# Minibinder candidates against a CDI immunity protein

The target is a CDI immunity protein domain-containing protein from Gammaproteobacteria.

Target sequence: MRDEFNELGEPKNPEWVIKHCIYRIRTSRYFLAHVEHLIKEGEASGELDWSIHKWDESVGEDYEVEPYEGFMAYVGPGEHGFGFGDDKEFEAYCSETELNDYLLEAMEWYCKKNPEQVDEVEKLKLMLSPLSH

Starting minibinder, 80 residues: PEYSDDIDKDKLGPNGAVLFSDDDPDKIFYGRLDPEKRIVYIQDEDGKKYMAEVEDPKHVYQLTAKDEDGKEQSFMVFRP

Predicted complex (target, then binder):
Amino acid sequence: MRDEFNELGEPKNPEWVIKHCIYRIRTSRYFLAHVEHLIKEGEASGELDWSIHKWDESVGEDYEVEPYEGFMAYVGPGEHGFGFGDDKEFEAYCSETELNDYLLEAMEWYCKKNPEQVDEVEKLKLMLSPLSH
Amino acid sequence: PEYSDDIDKDKLGPNGAVLFSDDDPDKIFYGRLDPEKRIVYIQDEDGKKYMAEVEDPKHVYQLTAKDEDGKEQSFMVFRP
Repeated sequence: MRDEFNELGEPKNPEWVIKHCIYRIRTSRYFLAHVEHLIKEGEASGELDWSIHKWDESVGEDYEVEPYEGFMAYVGPGEHGFGFGDDKEFEAYCSETELNDYLLEAMEWYCKKNPEQVDEVEKLKLMLSPLSH
Repeated sequence: PEYSDDIDKDKLGPNGAVLFSDDDPDKIFYGRLDPEKRIVYIQDEDGKKYMAEVEDPKHVYQLTAKDEDGKEQSFMVFRP
């Protein structure tokens, strides 16, 4: 994988940024809260400087980004891989449909690891685009 | 093989990592970097071992590691 990043130190596949944030959610002790907040409010963020955002004026100002469809995933300086002191930051974009697919996969994983939480996860799954019809 | 025997998932330390692989998406993997040897040692939840040489220990975001049979698997690397 020595060639996974370009000469500027950016991931060659922008999906890496999105997966990073999803895996941060997967390993968080606040998994259910993150998923619920992302579904309801269009935002999830946490320690080690990661976030996923729907666009709004506050996001546009804070990250200095133009309006976008779907979601932006962000990974801040020094919070990826091994080591500290890397000042690179990364952002990538995905559609609502793509994010929903990642969240469904994460919730299925969570149920396998936490079978006692199945009822709570099923409630969240019902919230995930139940009104697309 | 000179694989590490012990990666304590509850006590990863400053050279520790959590890893995921699209080849085994339901598993969590645990890693430990030896910065002097430039080697990342990896174990899955069942104790299966992998090892990777790295060129830049400070910028390991993804890697390909070999299991004890020499089979390669790709991992995304996360600070715990």

Structures and binding effects alike were computed, with a model's own judgement of the interface standing in for any measurement, so whether any of these designs really binds is unknown.

1. The first candidate carried one edit, P to N at position 25, in a binder loop. It ranked level with the starting design, which stayed the current lead. The edit swapped a rigid, nonpolar residue for a polar one that can hydrogen-bond. Neither version was placed on the target with confidence, so there were no reliable contacts to explain the tie.

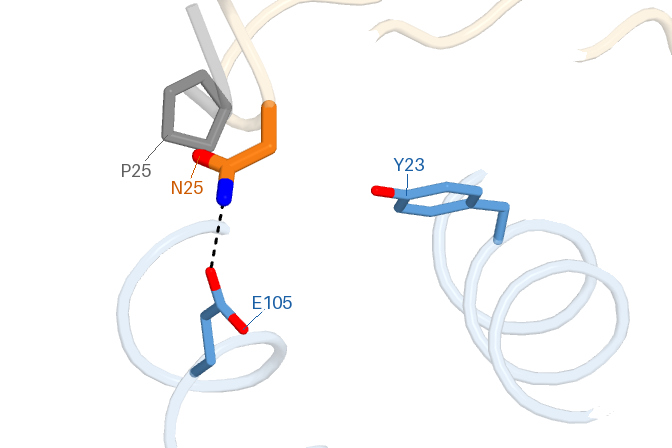
Close-up of P25N, with the old side chain gray, the new one orange, and target residues Y23 and E105 blue. The close-ups each come from a single predicted structure, whose polar contacts are dashed; the text goes by what most predictions agree on, which may be fewer bonds.

2. This candidate combined F to A at position 20, in the first strand, with V to P at position 40, in the third. It ranked lower than the current lead, which was kept. A20 gives up a large aromatic ring, and P40 puts a residue with no backbone NH into a strand. Either could plausibly hurt, but without a trustworthy pose before or after, the contacts could not say which mattered.

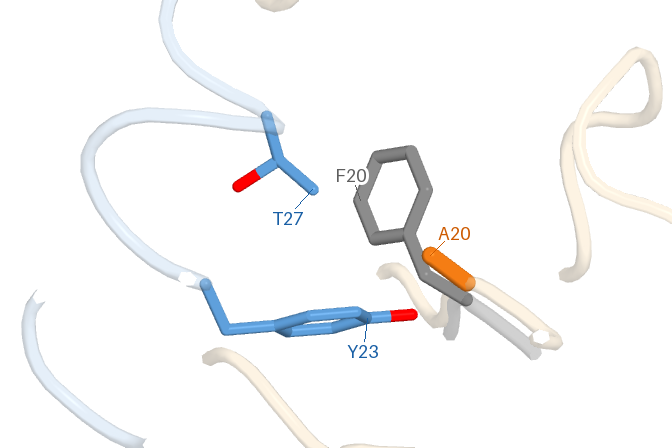
Close-up of F20A near target residues Y23 and T27, with the old binder laid onto the new pose.

3. Next came E to L at position 45 and P to A at position 80, both in loops. The pair made no real difference to the ranking, and the current lead was unchanged. L45 removed a negative charge and A80 trimmed the last residue of the chain. With the binder's placement still uncertain, no contact could be credited or blamed.

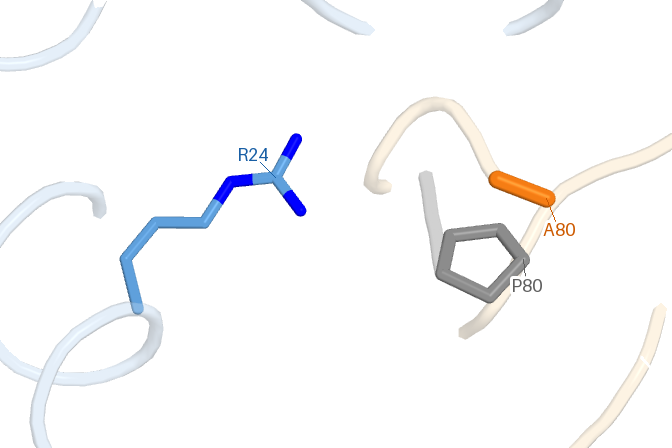
Close-up of P80A, with target residue R24 drawn.

4. Four edits were made together: F to V at position 20, in the first strand, and I to F at 28, P to M at 57 and Q to K at 62, all in loops. The candidate was predicted to diminish binding and was set aside. V20 again replaced an aromatic ring with a smaller side chain, while K62 added a positive charge. The model settled on no dependable pose, so the separate effects stayed tangled.

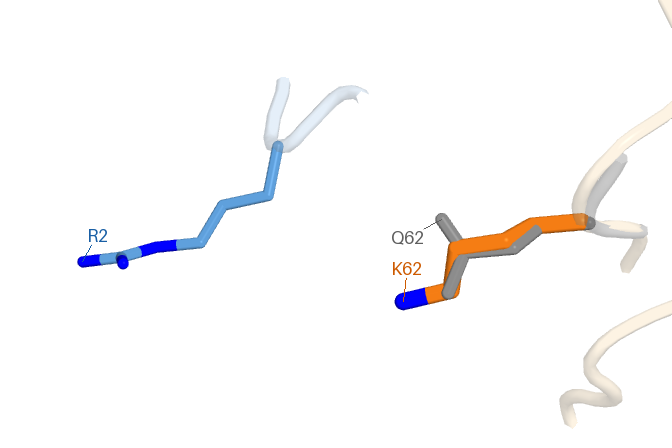
Close-up of Q62K near target residue R2, with the old binder laid onto the new pose.

5. Here the edits were D to M at position 26, P to L at 57 and K to E at 58, all in loops, plus V to M at 77 in the sixth strand. The result ranked lower, and the current lead stood. M26 lost a negative charge, whereas E58 turned a positive one negative. Contacts were again too uncertain to explain the drop.

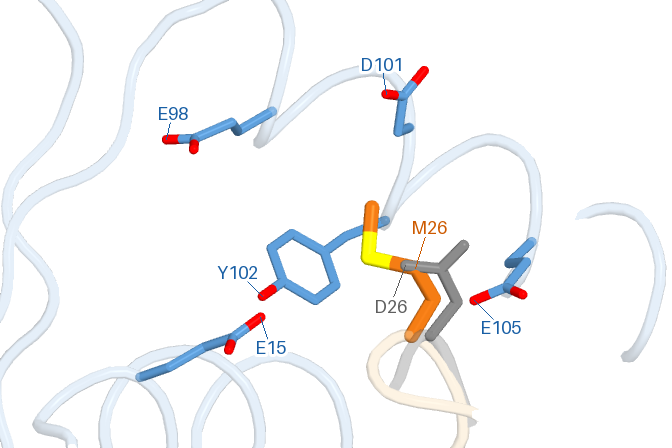
Close-up of D26M, with the old binder laid onto the new pose and target residues E15, E98, D101, Y102 and E105 drawn.

6. Two loop residues became tyrosine: E to Y at position 45 and Q to Y at position 62. The candidate ranked about even with the current lead, which remained in place. Both edits added a bulky aromatic ring with a hydroxyl group. Neither side chain had a reliable position on the target, so the flat result has no structural explanation.

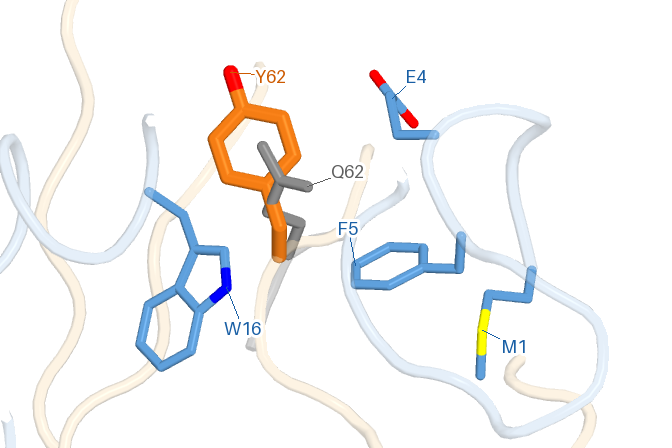
Close-up of Q62Y, with target residues M1, E4, F5 and W16 drawn.

7. In the sixth strand, Q to L at position 73 was paired with V to P at position 77. This candidate ranked higher and became the current lead. Its modelled pose was now clear enough to read: P77 lay against the target's G81 and F82, while L73 had no lasting contact with the target. P77 may have helped by offering a nonpolar surface to F82, but the two edits were not separated.

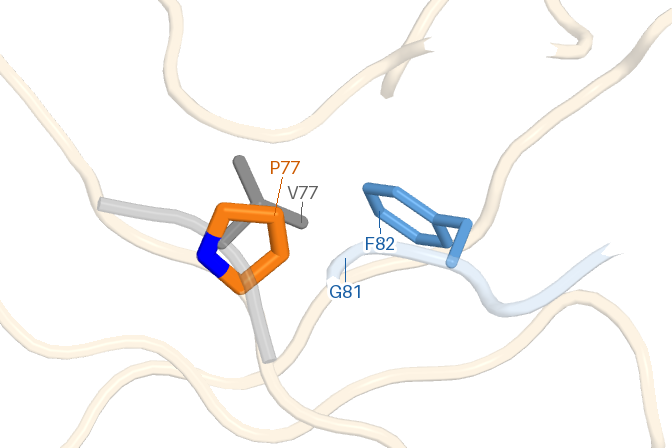
Close-up of V77P, with target residues G81 and F82 drawn.

8. Two loop edits followed, K to L at position 27 and Q to R at position 62. They were predicted to diminish binding, and the current lead was kept. In that lead, K27 only grazed the target's K113, and Q62 lightly touched M1, R2 and W16. The confident pose disappeared with the edits. One possible reason is that R62 brought a positive charge towards the target's R2, though L27 may have contributed.

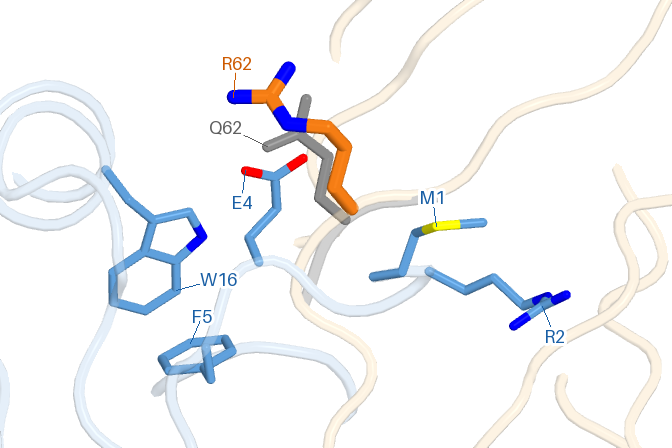
Close-up of Q62R, with target residues M1, R2, E4, F5 and W16 drawn.

9. A single loop edit, Y to F at position 61, removed one hydroxyl group. It was predicted to boost binding, and F61 was carried forward. Y61 had touched the target's E10, W16 and H80 and hydrogen-bonded to D86. F61 lost the D86 bond and the E10 contact but kept W16 and H80, and gained F5 and G9. The backbone hydrogen bond from position 61 to W16 survived. The likely reason is that a wholly nonpolar ring suits this largely aromatic site better.

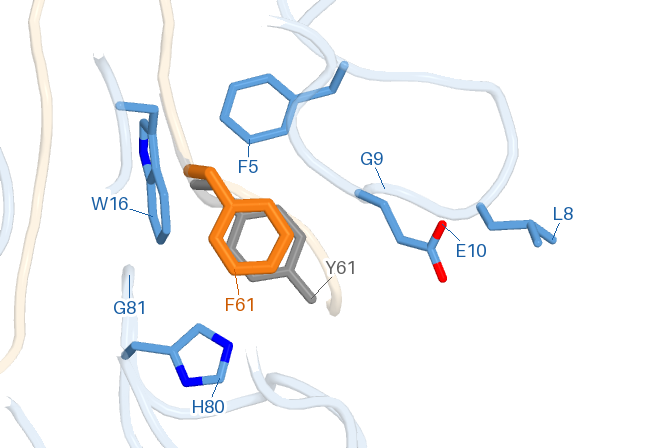
Close-up of Y61F, with target residues F5, L8, G9, E10, W16, H80 and G81 drawn.

10. This candidate joined E to D at position 2 and I to V at 7, both in loops, with L to R at 19 and R to H at 32 in the first two strands. It ranked far lower, so the current lead stayed. Only R32 had touched the target at all, and then just lightly at F82. The confident pose was lost, yet the earlier contacts do not account for so large a fall.

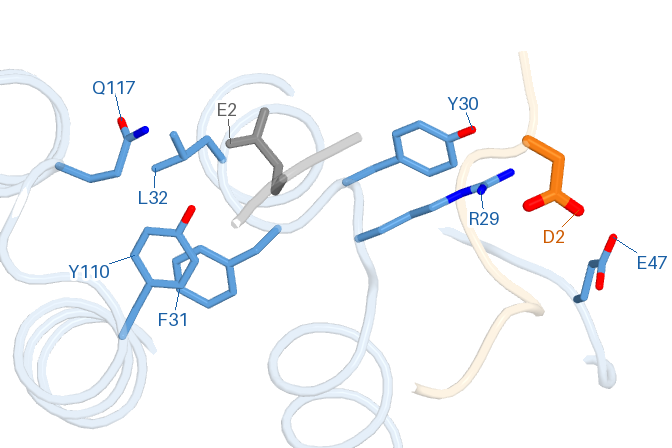
Close-up of E2D, with the variant laid onto the earlier design's pose and target residues R29, Y30, F31, L32, E47, Y110 and Q117 drawn.

11. Two earlier edits were reversed together: F to Y at position 61 and P to V at position 77. The candidate ranked lower, and F61 and P77 were retained. Y61 recovered its hydrogen bond to the target's D86 but lost F5 and G9, while V77 touched the same G81 and F82 as P77 had. Elsewhere, F20 lost its contact with W109. The drop fits the preference for phenylalanine at 61, though any share due to V77 remains open.

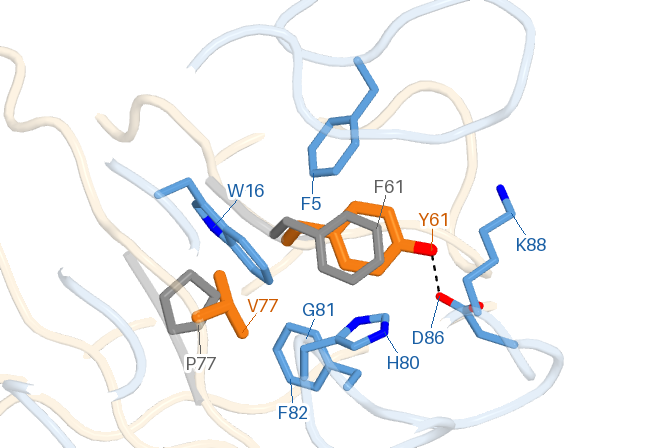
Close-up of F61Y and P77V, with target residues F5, W16, H80, G81, F82, D86 and K88 drawn.

12. At position 79, in a loop near the binder's end, the edit was R to K. It ranked about the same, and R79 stayed in the current lead. R79 had formed a salt bridge with the target's E79 and touched F82 and G83. K79 kept contact with E79 and the backbone hydrogen bond to R24, but lost the salt bridge and the other contacts. Retaining the positive charge may be why so little changed.

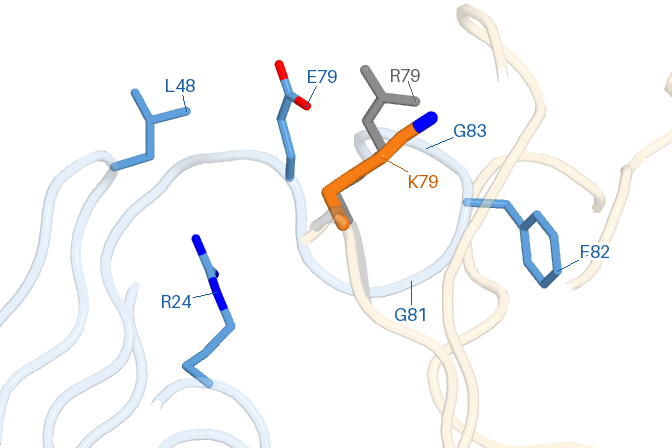
Close-up of R79K, with target residues R24, L48, E79, G81, F82 and G83 drawn.

13. Four edits came together: E to F at position 2 and D to G at 5, in loops, with F to L at 20 and F to M at 78, in the first and sixth strands. The candidate ranked far lower and was dropped. F20 had rested on the target's Y23, R26, T27 and W109, and F78 on Y23, R24 and T27; positions 2 and 5 had no steady contact. No confident pose remained. Losing two aromatic rings at the interface is a plausible cause, but the edits were not tested apart.

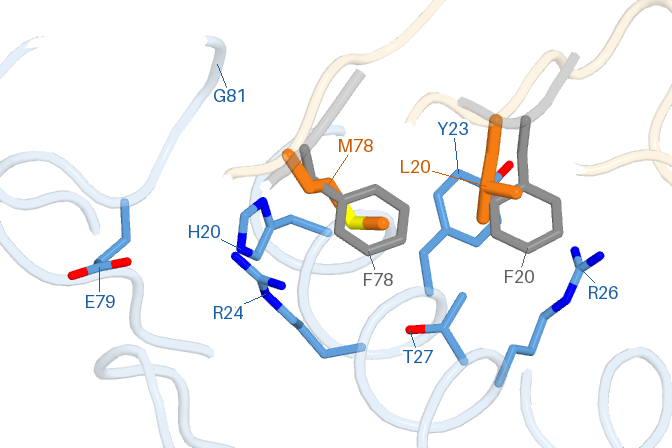
Close-up of F78M and F20L, with target residues H20, Y23, R24, R26, T27, E79 and G81 drawn.

14. The edits were S to I at position 4, K to P at 58 and R to E at 79, in loops, and L to I at 63, in the fifth strand. Together they ranked far higher, and all four were carried into the new current lead. P58 settled against the target's F84 and I63 against F82, while I4 made no steady contact. E79 exchanged the salt bridge with the target's E79 for one with R24, although it also sat near the like-charged D49. The whole pose shifted, with D22 now touching K19. Better nonpolar and charge matching may have contributed, but no single edit can take the credit.

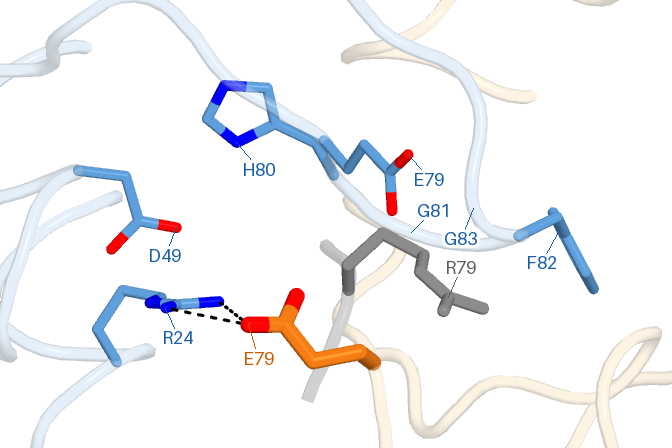
Close-up of R79E, with target residues R24, D49, E79, H80, G81, F82 and G83 drawn.

15. One edit in the second strand changed L to R at position 33. It ranked far lower, and L33 was kept. L33 had lain against the target's F82 and F84; with R33 the confident pose vanished. A charged side chain probably suits this nonpolar, aromatic patch poorly.

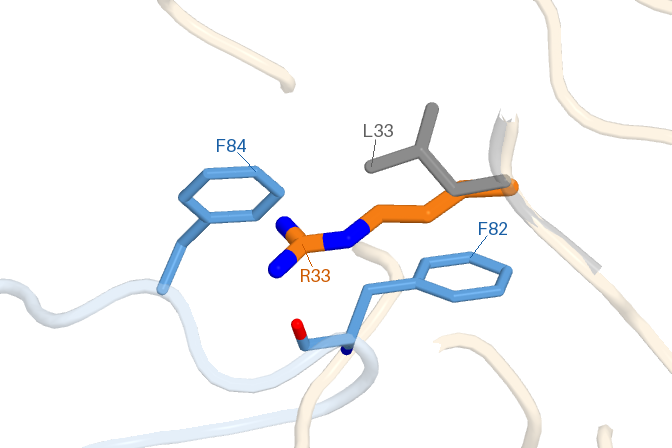
Close-up of L33R, with the variant laid onto the earlier design's pose and target residues F82 and F84 drawn.

16. The last edit was F to A at position 61. It was predicted to diminish binding severely, and F61 remained. In the shifted pose, F61 had reached the target's F5, W16, H20, V75, H80, D86 and F90. A61 left no confident pose, probably because its small side chain cannot replace the ring's broad nonpolar contact.

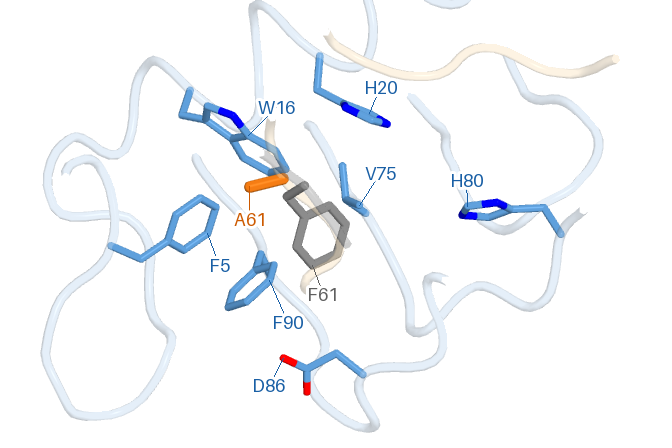
Close-up of F61A, with target residues F5, W16, H20, V75, H80, D86 and F90 drawn.

The best design overall was candidate 14, which ranked far higher than the start and had a confidently predicted interface.

Final design: PEYIDDIDKDKLGPNGAVLFSDDDPDKIFYGRLDPEKRIVYIQDEDGKKYMAEVEDPPHVFQITAKDEDGKELSFMPFEP

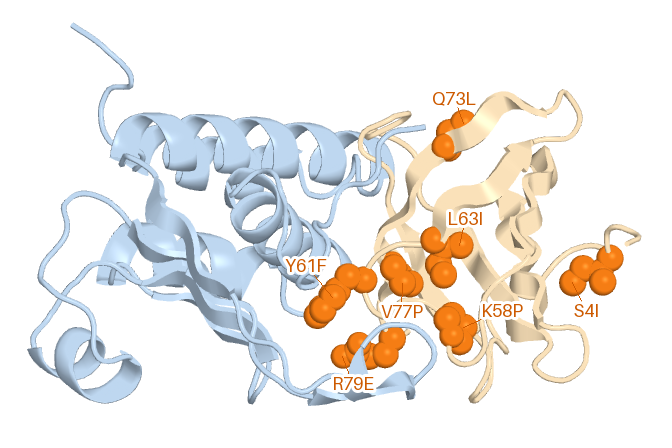
The whole final complex, with the target pale blue, the binder pale orange, and side chains that differ from the start shown as orange spheres.

**What this target wants from a binder**

The predictions favor an aromatic, nonpolar core with acidic residues around it. Position 61 gives the clearest lesson: phenylalanine outranked tyrosine when tested alone, and alanine fell far behind. Position 33 needs a nonpolar side chain such as leucine against the target's F82 and F84, and arginine should be avoided there. Phenylalanine at 20 and 78 covers Y23 and its neighbors. Every smaller replacement tried at 20 ranked lower, as did methionine at 78, but always alongside other edits.

Proline at 77 and 58 and isoleucine at 63 fit beside the target's F82 or F84, though their separate value is unproven. Around this core, the final model pairs the binder's D22, D23, D26, E45 and E79 with the target's K19, R2, K112, K113 and R24, respectively. Acidic side chains therefore look suitable there, but none was shown to be essential, and position 79 also tolerated lysine in place of arginine in an earlier lead. At 62, near R2, added positive charge is best avoided with caution, since both candidates carrying it had other edits too.